The target was a TonB family protein from Sandarakinorhabdus.

Target sequence: MKRAALLLMTPALIAANLSAAPQSAPIPPQPKKVVLDADAYPEAARDAGVEGDIAFDLDIDAQGMVTGCKVTKGADQPSGLAADACTLAKINWRFLPARDEAGKKVPGTVHYALAFRISGRCPPPDGQTVCVFL

Starting binder: MYRIYVLQMVNGGEVEQAYNDYKRRGKRLYPTLEEARRIAEEILKSDPRYKGYEIVENGKVVFKKSLFQ

Here is the predicted structure of the unmutated complex.
Amino acid sequence: MKRAALLLMTPALIAANLSAAPQSAPIPPQPKKVVLDADAYPEAARDAGVEGDIAFDLDIDAQGMVTGCKVTKGADQPSGLAADACTLAKINWRFLPARDEAGKKVPGTVHYALAFRISGRCPPPDGQTVCVFL
Amino acid sequence: MYRIYVLQMVNGGEVEQAYNDYKRRGKRLYPTLEEARRIAEEILKSDPRYKGYEIVENGKVVFKKSLFQ
Repeated sequence: MKRAALLLMTPALIAANLSAAPQSAPIPPQPKKVVLDADAYPEAARDAGVEGDIAFDLDIDAQGMVTGCKVTKGADQPSGLAADACTLAKINWRFLPARDEAGKKVPGTVHYALAFRISGRCPPPDGQTVCVFL
Repeated sequence: MYRIYVLQMVNGGEVEQAYNDYKRRGKRLYPTLEEARRIAEEILKSDPRYKGYEIVENGKVVFKKSLFQ
């Protein structure tokens, strides 16, 4: 015979709480000295009238120094926008290092976007984007 | 000569950016601290992304206003 008494339970609970994968650190790196100076707009791009958006991830060591830069958007944009943005960050920017749950300084990553504008509109503030405006 | 840097909060910290007065003839340097500060205050009023400013003379900060903390 048939006892279909237990068909009822699909646990709707494969619900992955997609509770996010743990962050690599509880406090991400934060700016200590992050400056976009008057020449932050690449000269070739300025002279060519080129606008664009670049995004990159920075690797920050436990001393707050930039140890890597990976372009995540705009690597194919002309006039050196992506390369110059990475160079600026690697040479000039300094961070407070990431900290783990115990407060220990650890390596981390931080995401930045740069919106290069001459006459176009800056994007709305989003906490990660700096509009580099001539 | 004096230059304005605007301050904004990005990634949980203060980011400094040289402010070019592009809309008013591309002016970037001001002859007096008073004029630079007056313009910087106008910028703060007109654009809420900025939370302060610095005035810099010869690479040295000579005045800073911060609305953070």

All structures were model-generated, and every effect on binding was predicted from those interfaces rather than measured.

## Step 1: E16R/V61I

Binder E16 formed a salt bridge with target K33, touched V35 and paired through its backbone with V34 and L36. Binder V61 had no steady contact. The variant ranked about level with the starting design, which remained the baseline. R16 lost the salt bridge but kept the rest, suggesting that backbone pairing mattered more than charge.

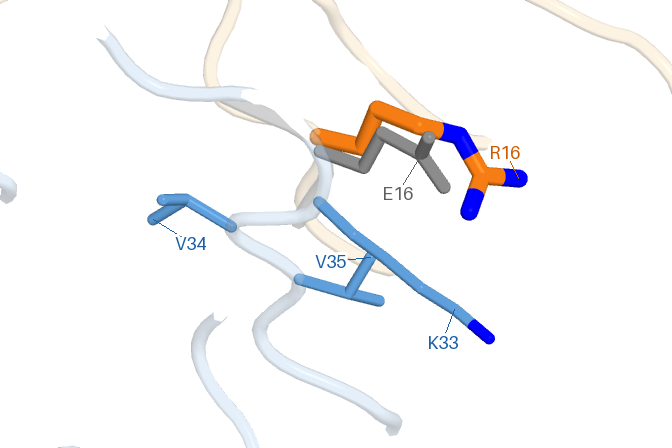
E16R beside target K33, V34 and V35, with the old side chain gray, the new one orange and the target blue. Only one of the repeated predictions is pictured each time, with dashes for its possible hydrogen bonds; the text follows the consensus of the predictions, so the two can differ.

## Step 2: E16L

The same glutamate, bridged to target K33, was changed alone. Predicted binding was weaker, and the baseline stood. Leucine kept the backbone pairing and V35 contact but could not form the salt bridge. Arginine had also lost that bridge without an overall penalty, so the contacts did not fully explain the drop.

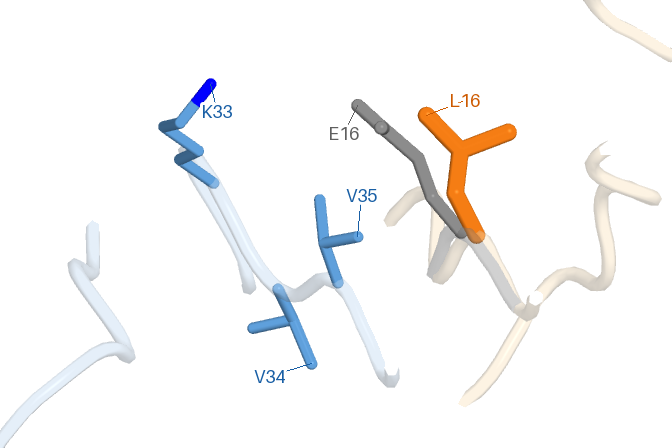
E16L with target K33, V34 and V35.

## Step 3: V6I/E14Q/D47S/Y50F

Binder E14 grazed target P31 and V34, while V6, D47 and Y50 made no lasting contact. This combination outperformed the baseline in silico and replaced it. I6 and F50 both reached target F133, and binder Q8 gained a hydrogen bond to the backbone of target C131, although the E16 salt bridge and Y5's contacts with target D37 disappeared. Nonpolar packing around F133 plausibly helped, but no mutation was isolated.

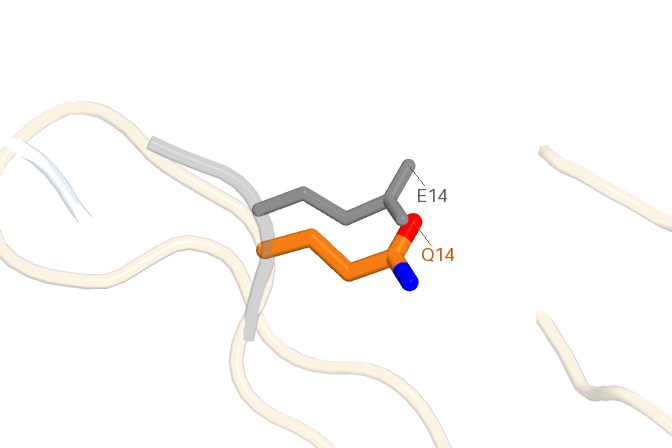
E14Q, with no target residue close enough to draw.

## Step 4: I6Y/V15Y/E16A/N20H

In the baseline, I6 touched target F133, V15 lay against V34 and V130, E16 paired with the target strand, and N20 hydrogen-bonded to the A38 backbone. The variant ranked far lower and was discarded. It could not be placed reliably on the target. Tyrosines may have crowded sites suited to smaller aliphatic residues.

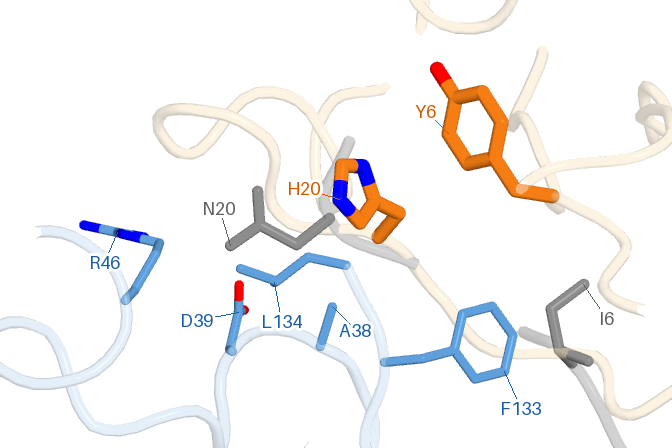
N20H and I6Y with target A38, D39, R46, F133 and L134.

## Step 5: V15T/E16D/Q17N/Y19I

Besides V15 and E16 on the pairing strand, this step changed Q17, which touched target L36, V132 and F133 and hydrogen-bonded to the F133 backbone. Binder Y19 also touched F133. The set was predicted to be severely damaging, leaving the baseline unchanged. No dependable binding mode emerged. Aspartate and asparagine are poor strand formers, and the shorter N17 might not have reached F133.

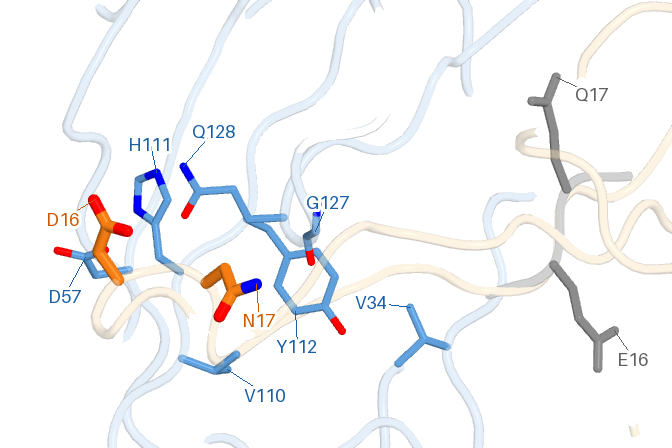
Q17N and E16D laid onto the earlier design's pose, with target V34, Y112 and Q128 among the residues drawn.

## Step 6: A18Y/F50L

Binder A18 paired with the backbone of target L36 and sat against D37 and A38, while F50 contacted F133. The pair underperformed badly in silico and was dropped. Its placement was uncertain. Tyrosine may have been too bulky at 18, or leucine a poorer partner for F133.

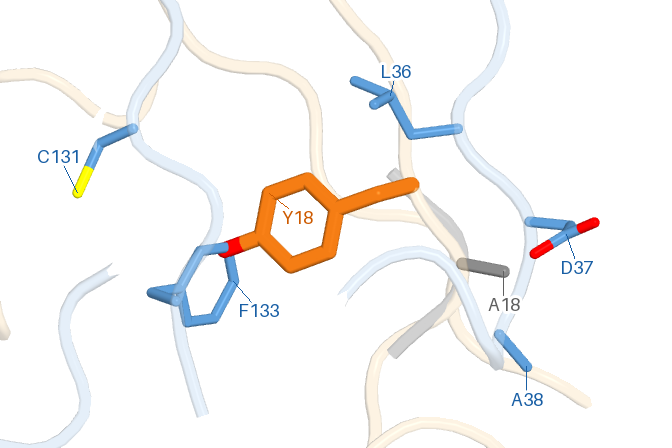
A18Y laid onto the earlier design's pose, with target L36, D37, A38, C131 and F133.

## Step 7: Q17R/F50M

Both original residues touched target F133, and Q17 also hydrogen-bonded to its backbone. Predicted binding was much weaker, so neither mutation was kept. The modelled complex was unreliable. A charge beside nonpolar L36 and F133, or the loss of the ring at binder position 50, could have been responsible.

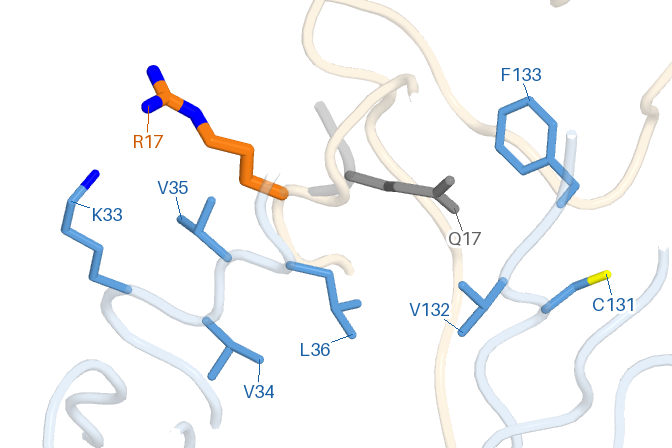
Q17R laid onto the earlier design's pose, with target residues including L36, V132 and F133.

## Step 8: Q17L/Y19N/N20F/R49L

Binder Q17 and Y19 contacted target F133, and N20 bonded to the A38 backbone. R49 lay against target C122, P125 and C131, hydrogen-bonding to the backbones of P123, P124 and T129. The variant fell far below the baseline in rank and was set aside.

L17 kept its packing, F20 touched target A38 and L134, and L49 touched P123 and P125, but all had lost their hydrogen bonds. N19 lost contact, and binder R28 lost its salt bridge with target D39. Nonpolar packing apparently did not make up for these combined losses.

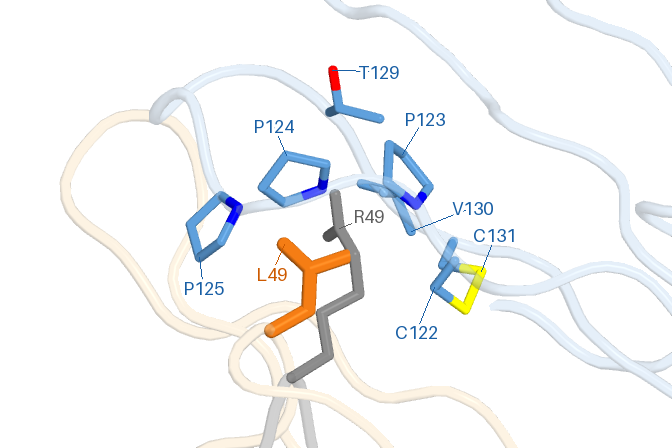
R49L with target C122 to P125 and T129 to C131.

## Step 9: G13V/Q14E

Binder G13 only brushed target P31, and Q14 lightly touched P31 and V34. The pair was predicted to be advantageous and entered the baseline. V13 packed against P31, while the restored E14 formed a salt bridge with K33 and paired with the V34 backbone. E16 regained its own bridge to K33, although binder N11 lost its contacts with target V110 to Y112. Valine's strand preference and the complementary charge probably secured this end of the pairing.

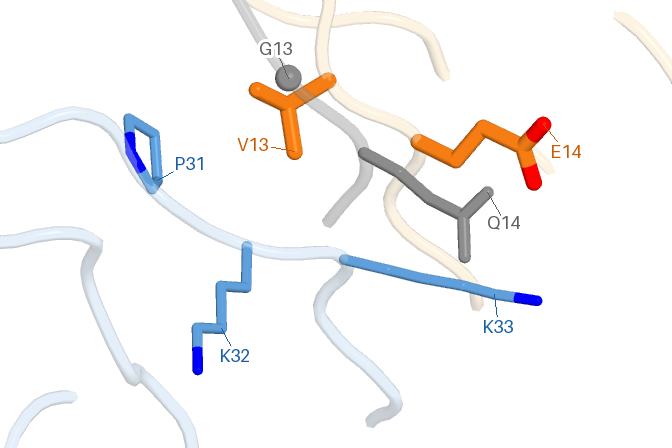
Q14E and G13V with target P31, K32 and K33.

## Step 10: V15L/N20D

Binder V15 rested on target V34 and V130, and N20 touched A38 and L134 while bonding to the A38 backbone. The variant ranked much lower and was not retained. L15 kept the same partners, and D20 traded its A38 contacts for a salt bridge with target R46. Aspartate lacks asparagine's side-chain hydrogen-bond donor, and leucine favors strands less than valine, so either could have been costly.

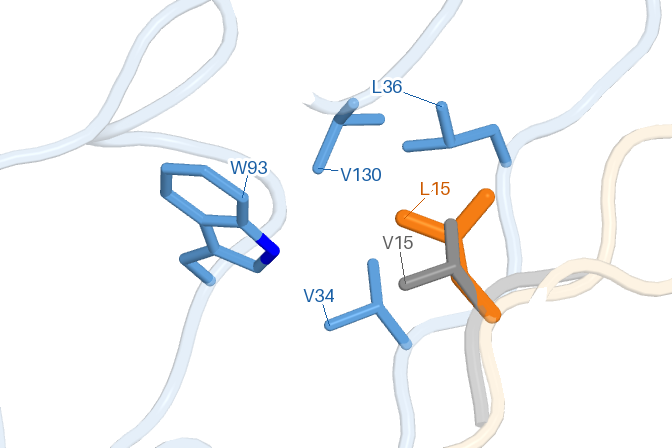
V15L with target V34, L36, W93 and V130.

## Step 11: F68L

F68, near the binder's C-terminus, had no steady contact with the target. The mutant outperformed the baseline in silico and took its place. L68 made no steady contact either, so the interface offered no explanation.

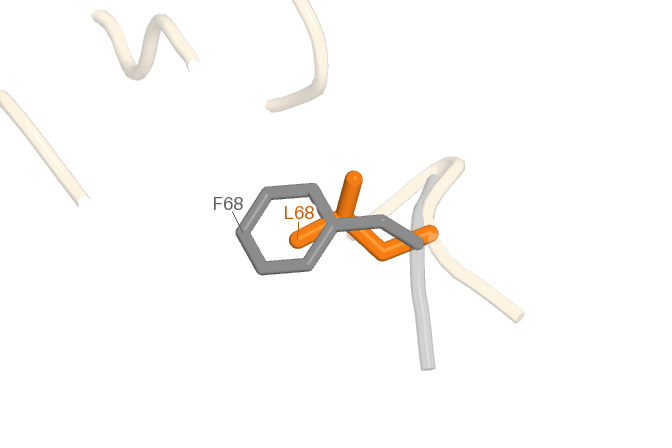
F68L, with no target residue near enough to show.

## Step 12: N11I/Q17V

Binder N11 touched target G127 from a loop, and Q17 contacted L36 and F133, bonding to the latter's backbone. Predicted binding weakened sharply, and the baseline held. No trustworthy pose was found. Valine could not supply glutamine's hydrogen bond, and isoleucine may have suited the loop poorly.

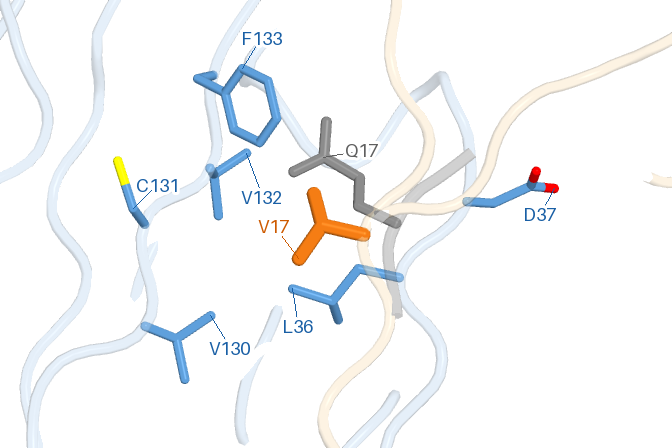
Q17V with target L36, D37 and V130 to F133.

## Step 13: A18N/Y22Q

Binder A18 paired with target L36 and touched D37 and A38. Y22 packed against target R46, I118 and L134 and hydrogen-bonded to the R46 backbone. The pair ranked lower and was not adopted. N18 preserved alanine's contacts, whereas Q22 lost I118 and the hydrogen bond. That pointed to the missing tyrosine, though N18 could have contributed.

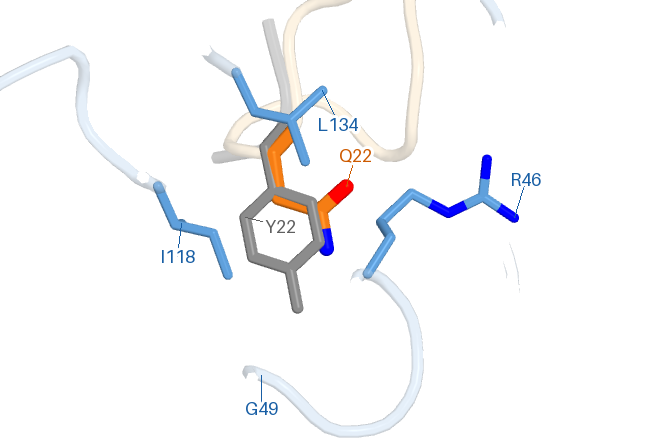
Y22Q with target R46, G49, I118 and L134.

## Step 14: Q8K/Y19R

Binder Q8 lay against target C131 and hydrogen-bonded to its backbone, while Y19 just grazed A38 and F133. These mutations were predicted to be highly damaging and were left out. The binder had no well-defined position on the target. Both added positive charge near a largely nonpolar surface, a possible cause that this pair could not pin on either.

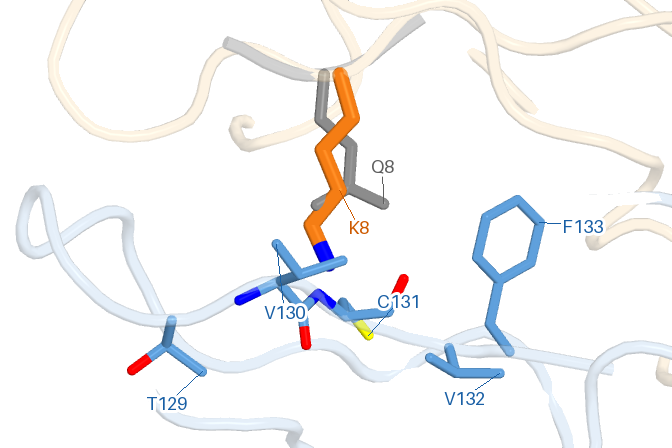
Q8K laid onto the earlier design's pose, with target T129 to F133.

## Step 15: R3N/N11L/V13D/E16L

Binder R3 barely reached target A38, N11 touched G127, V13 rested on P31, and E16 combined strand pairing with the K33 salt bridge. The variant underperformed in silico, so the baseline stayed.

N3 made no steady contact, L11 gained target P31, Y112 and Q128, and D13 touched P31 and K32. L16 kept the pairing without the bridge, and binder V15 lost target V34. Aspartate at 13 may have loosened the strand despite the added contacts nearby.

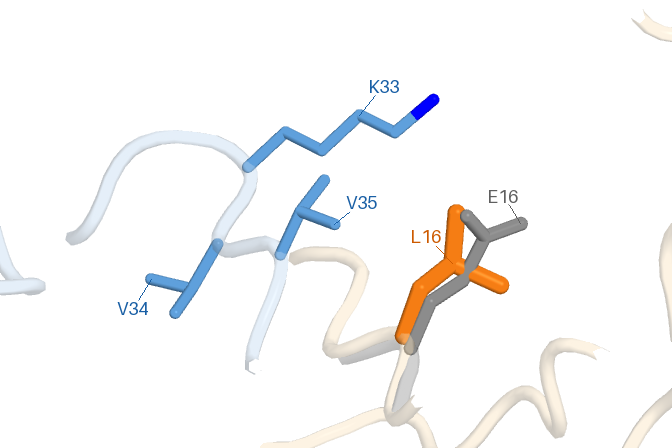
E16L alongside target K33, V34 and V35.

## Step 16: E16L/R49G

Binder E16 was bridged to target K33, and R49 touched C122, P125 and C131 while bonding to the backbones of P123, P124 and T129. Predicted binding was stronger, and this became the baseline.

L16 kept its backbone pairing and packed against K33. G49 hardly touched the target, but binder S47 gained a hydrogen bond to the C122 backbone. Glycine may have let the loop settle differently. E16L alone had hurt in step 2, but E14 now supplied a salt bridge to K33, perhaps making E16 dispensable. Neither mutation could be credited separately.

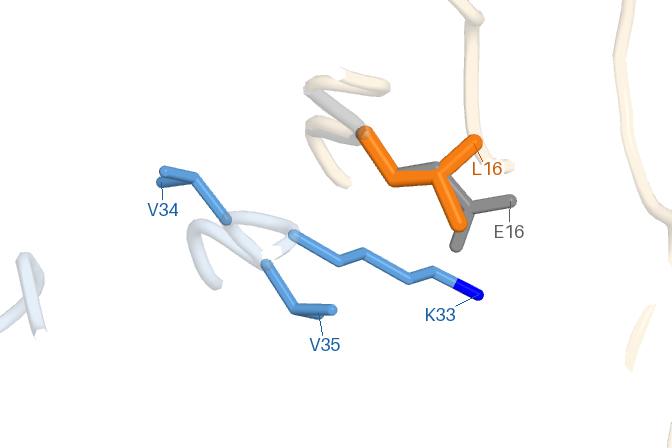
E16L next to target K33, V34 and V35.

## Step 17: Q8K

Binder Q8, which packed against target C131 and bonded to its backbone, was changed alone. The mutant ranked far lower and was not carried forward. It yielded no reliable pose, suggesting that this site needed a neutral amide more than a charged amine. Q8K could therefore have sufficed to cause the drop in step 14.

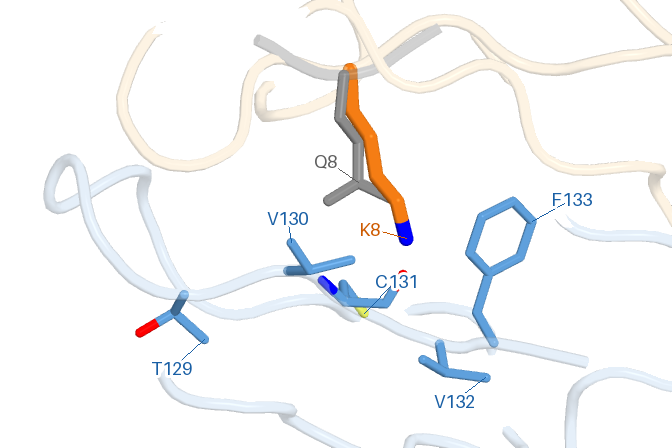
Q8K overlaid on the earlier design's pose, with target T129, V130, C131, V132 and F133.

## What the predictions favor

The best design came from step 16 and ranked far higher than the start, with a confidently modelled interface. It carried V6I/G13V/E16L/D47S/R49G/Y50F/F68L, with position 14 back at glutamate.

Final binder: MYRIYILQMVNGVEVLQAYNDYKRRGKRLYPTLEEARRIAEEILKSSPGFKGYEIVENGKVVFKKSLLQ

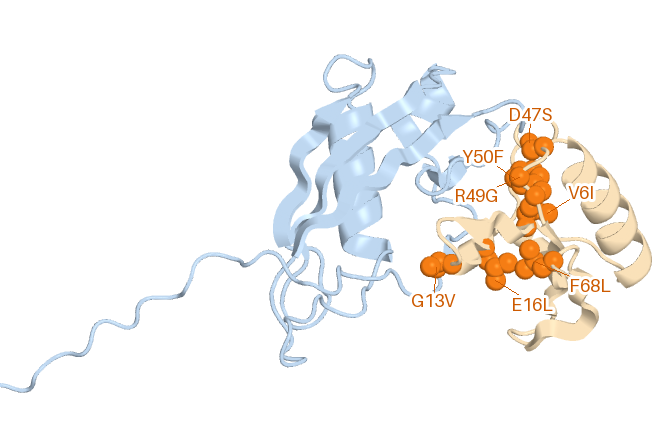
The final complex, target pale blue and binder pale orange, with side chains that differ from the start as orange spheres.

The predictions favored a binder strand, through positions 14, 16 and 18, paired with the backbone of target V34 and L36. Along it, they favored valines at 13 and 15 against target P31, V34 and V130, glutamate at 14 facing K33, and a small alanine at 18. The best side chain at 16 depended on context.

Nonpolar packing was favored elsewhere too: binder I6 and F50 on target F133, V10 on Y112 and V130, and Y22 on I118 and L134. Neutral amides at binder positions 8, 17 and 20 bonded to the backbones of target C131, F133 and A38. Binder S47 engaged the target loop at G120 and C122, where R49 proved dispensable, and binder R28 bridged to target D39.

The clearest thing to avoid was lysine at binder position 8. Every variant replacing V15, Q17 or N20 also ranked far lower, and those replacing A18, Y22 or F50 lost ground too. Those changes always came with others, so the predictions favored keeping these residues without establishing that each was essential.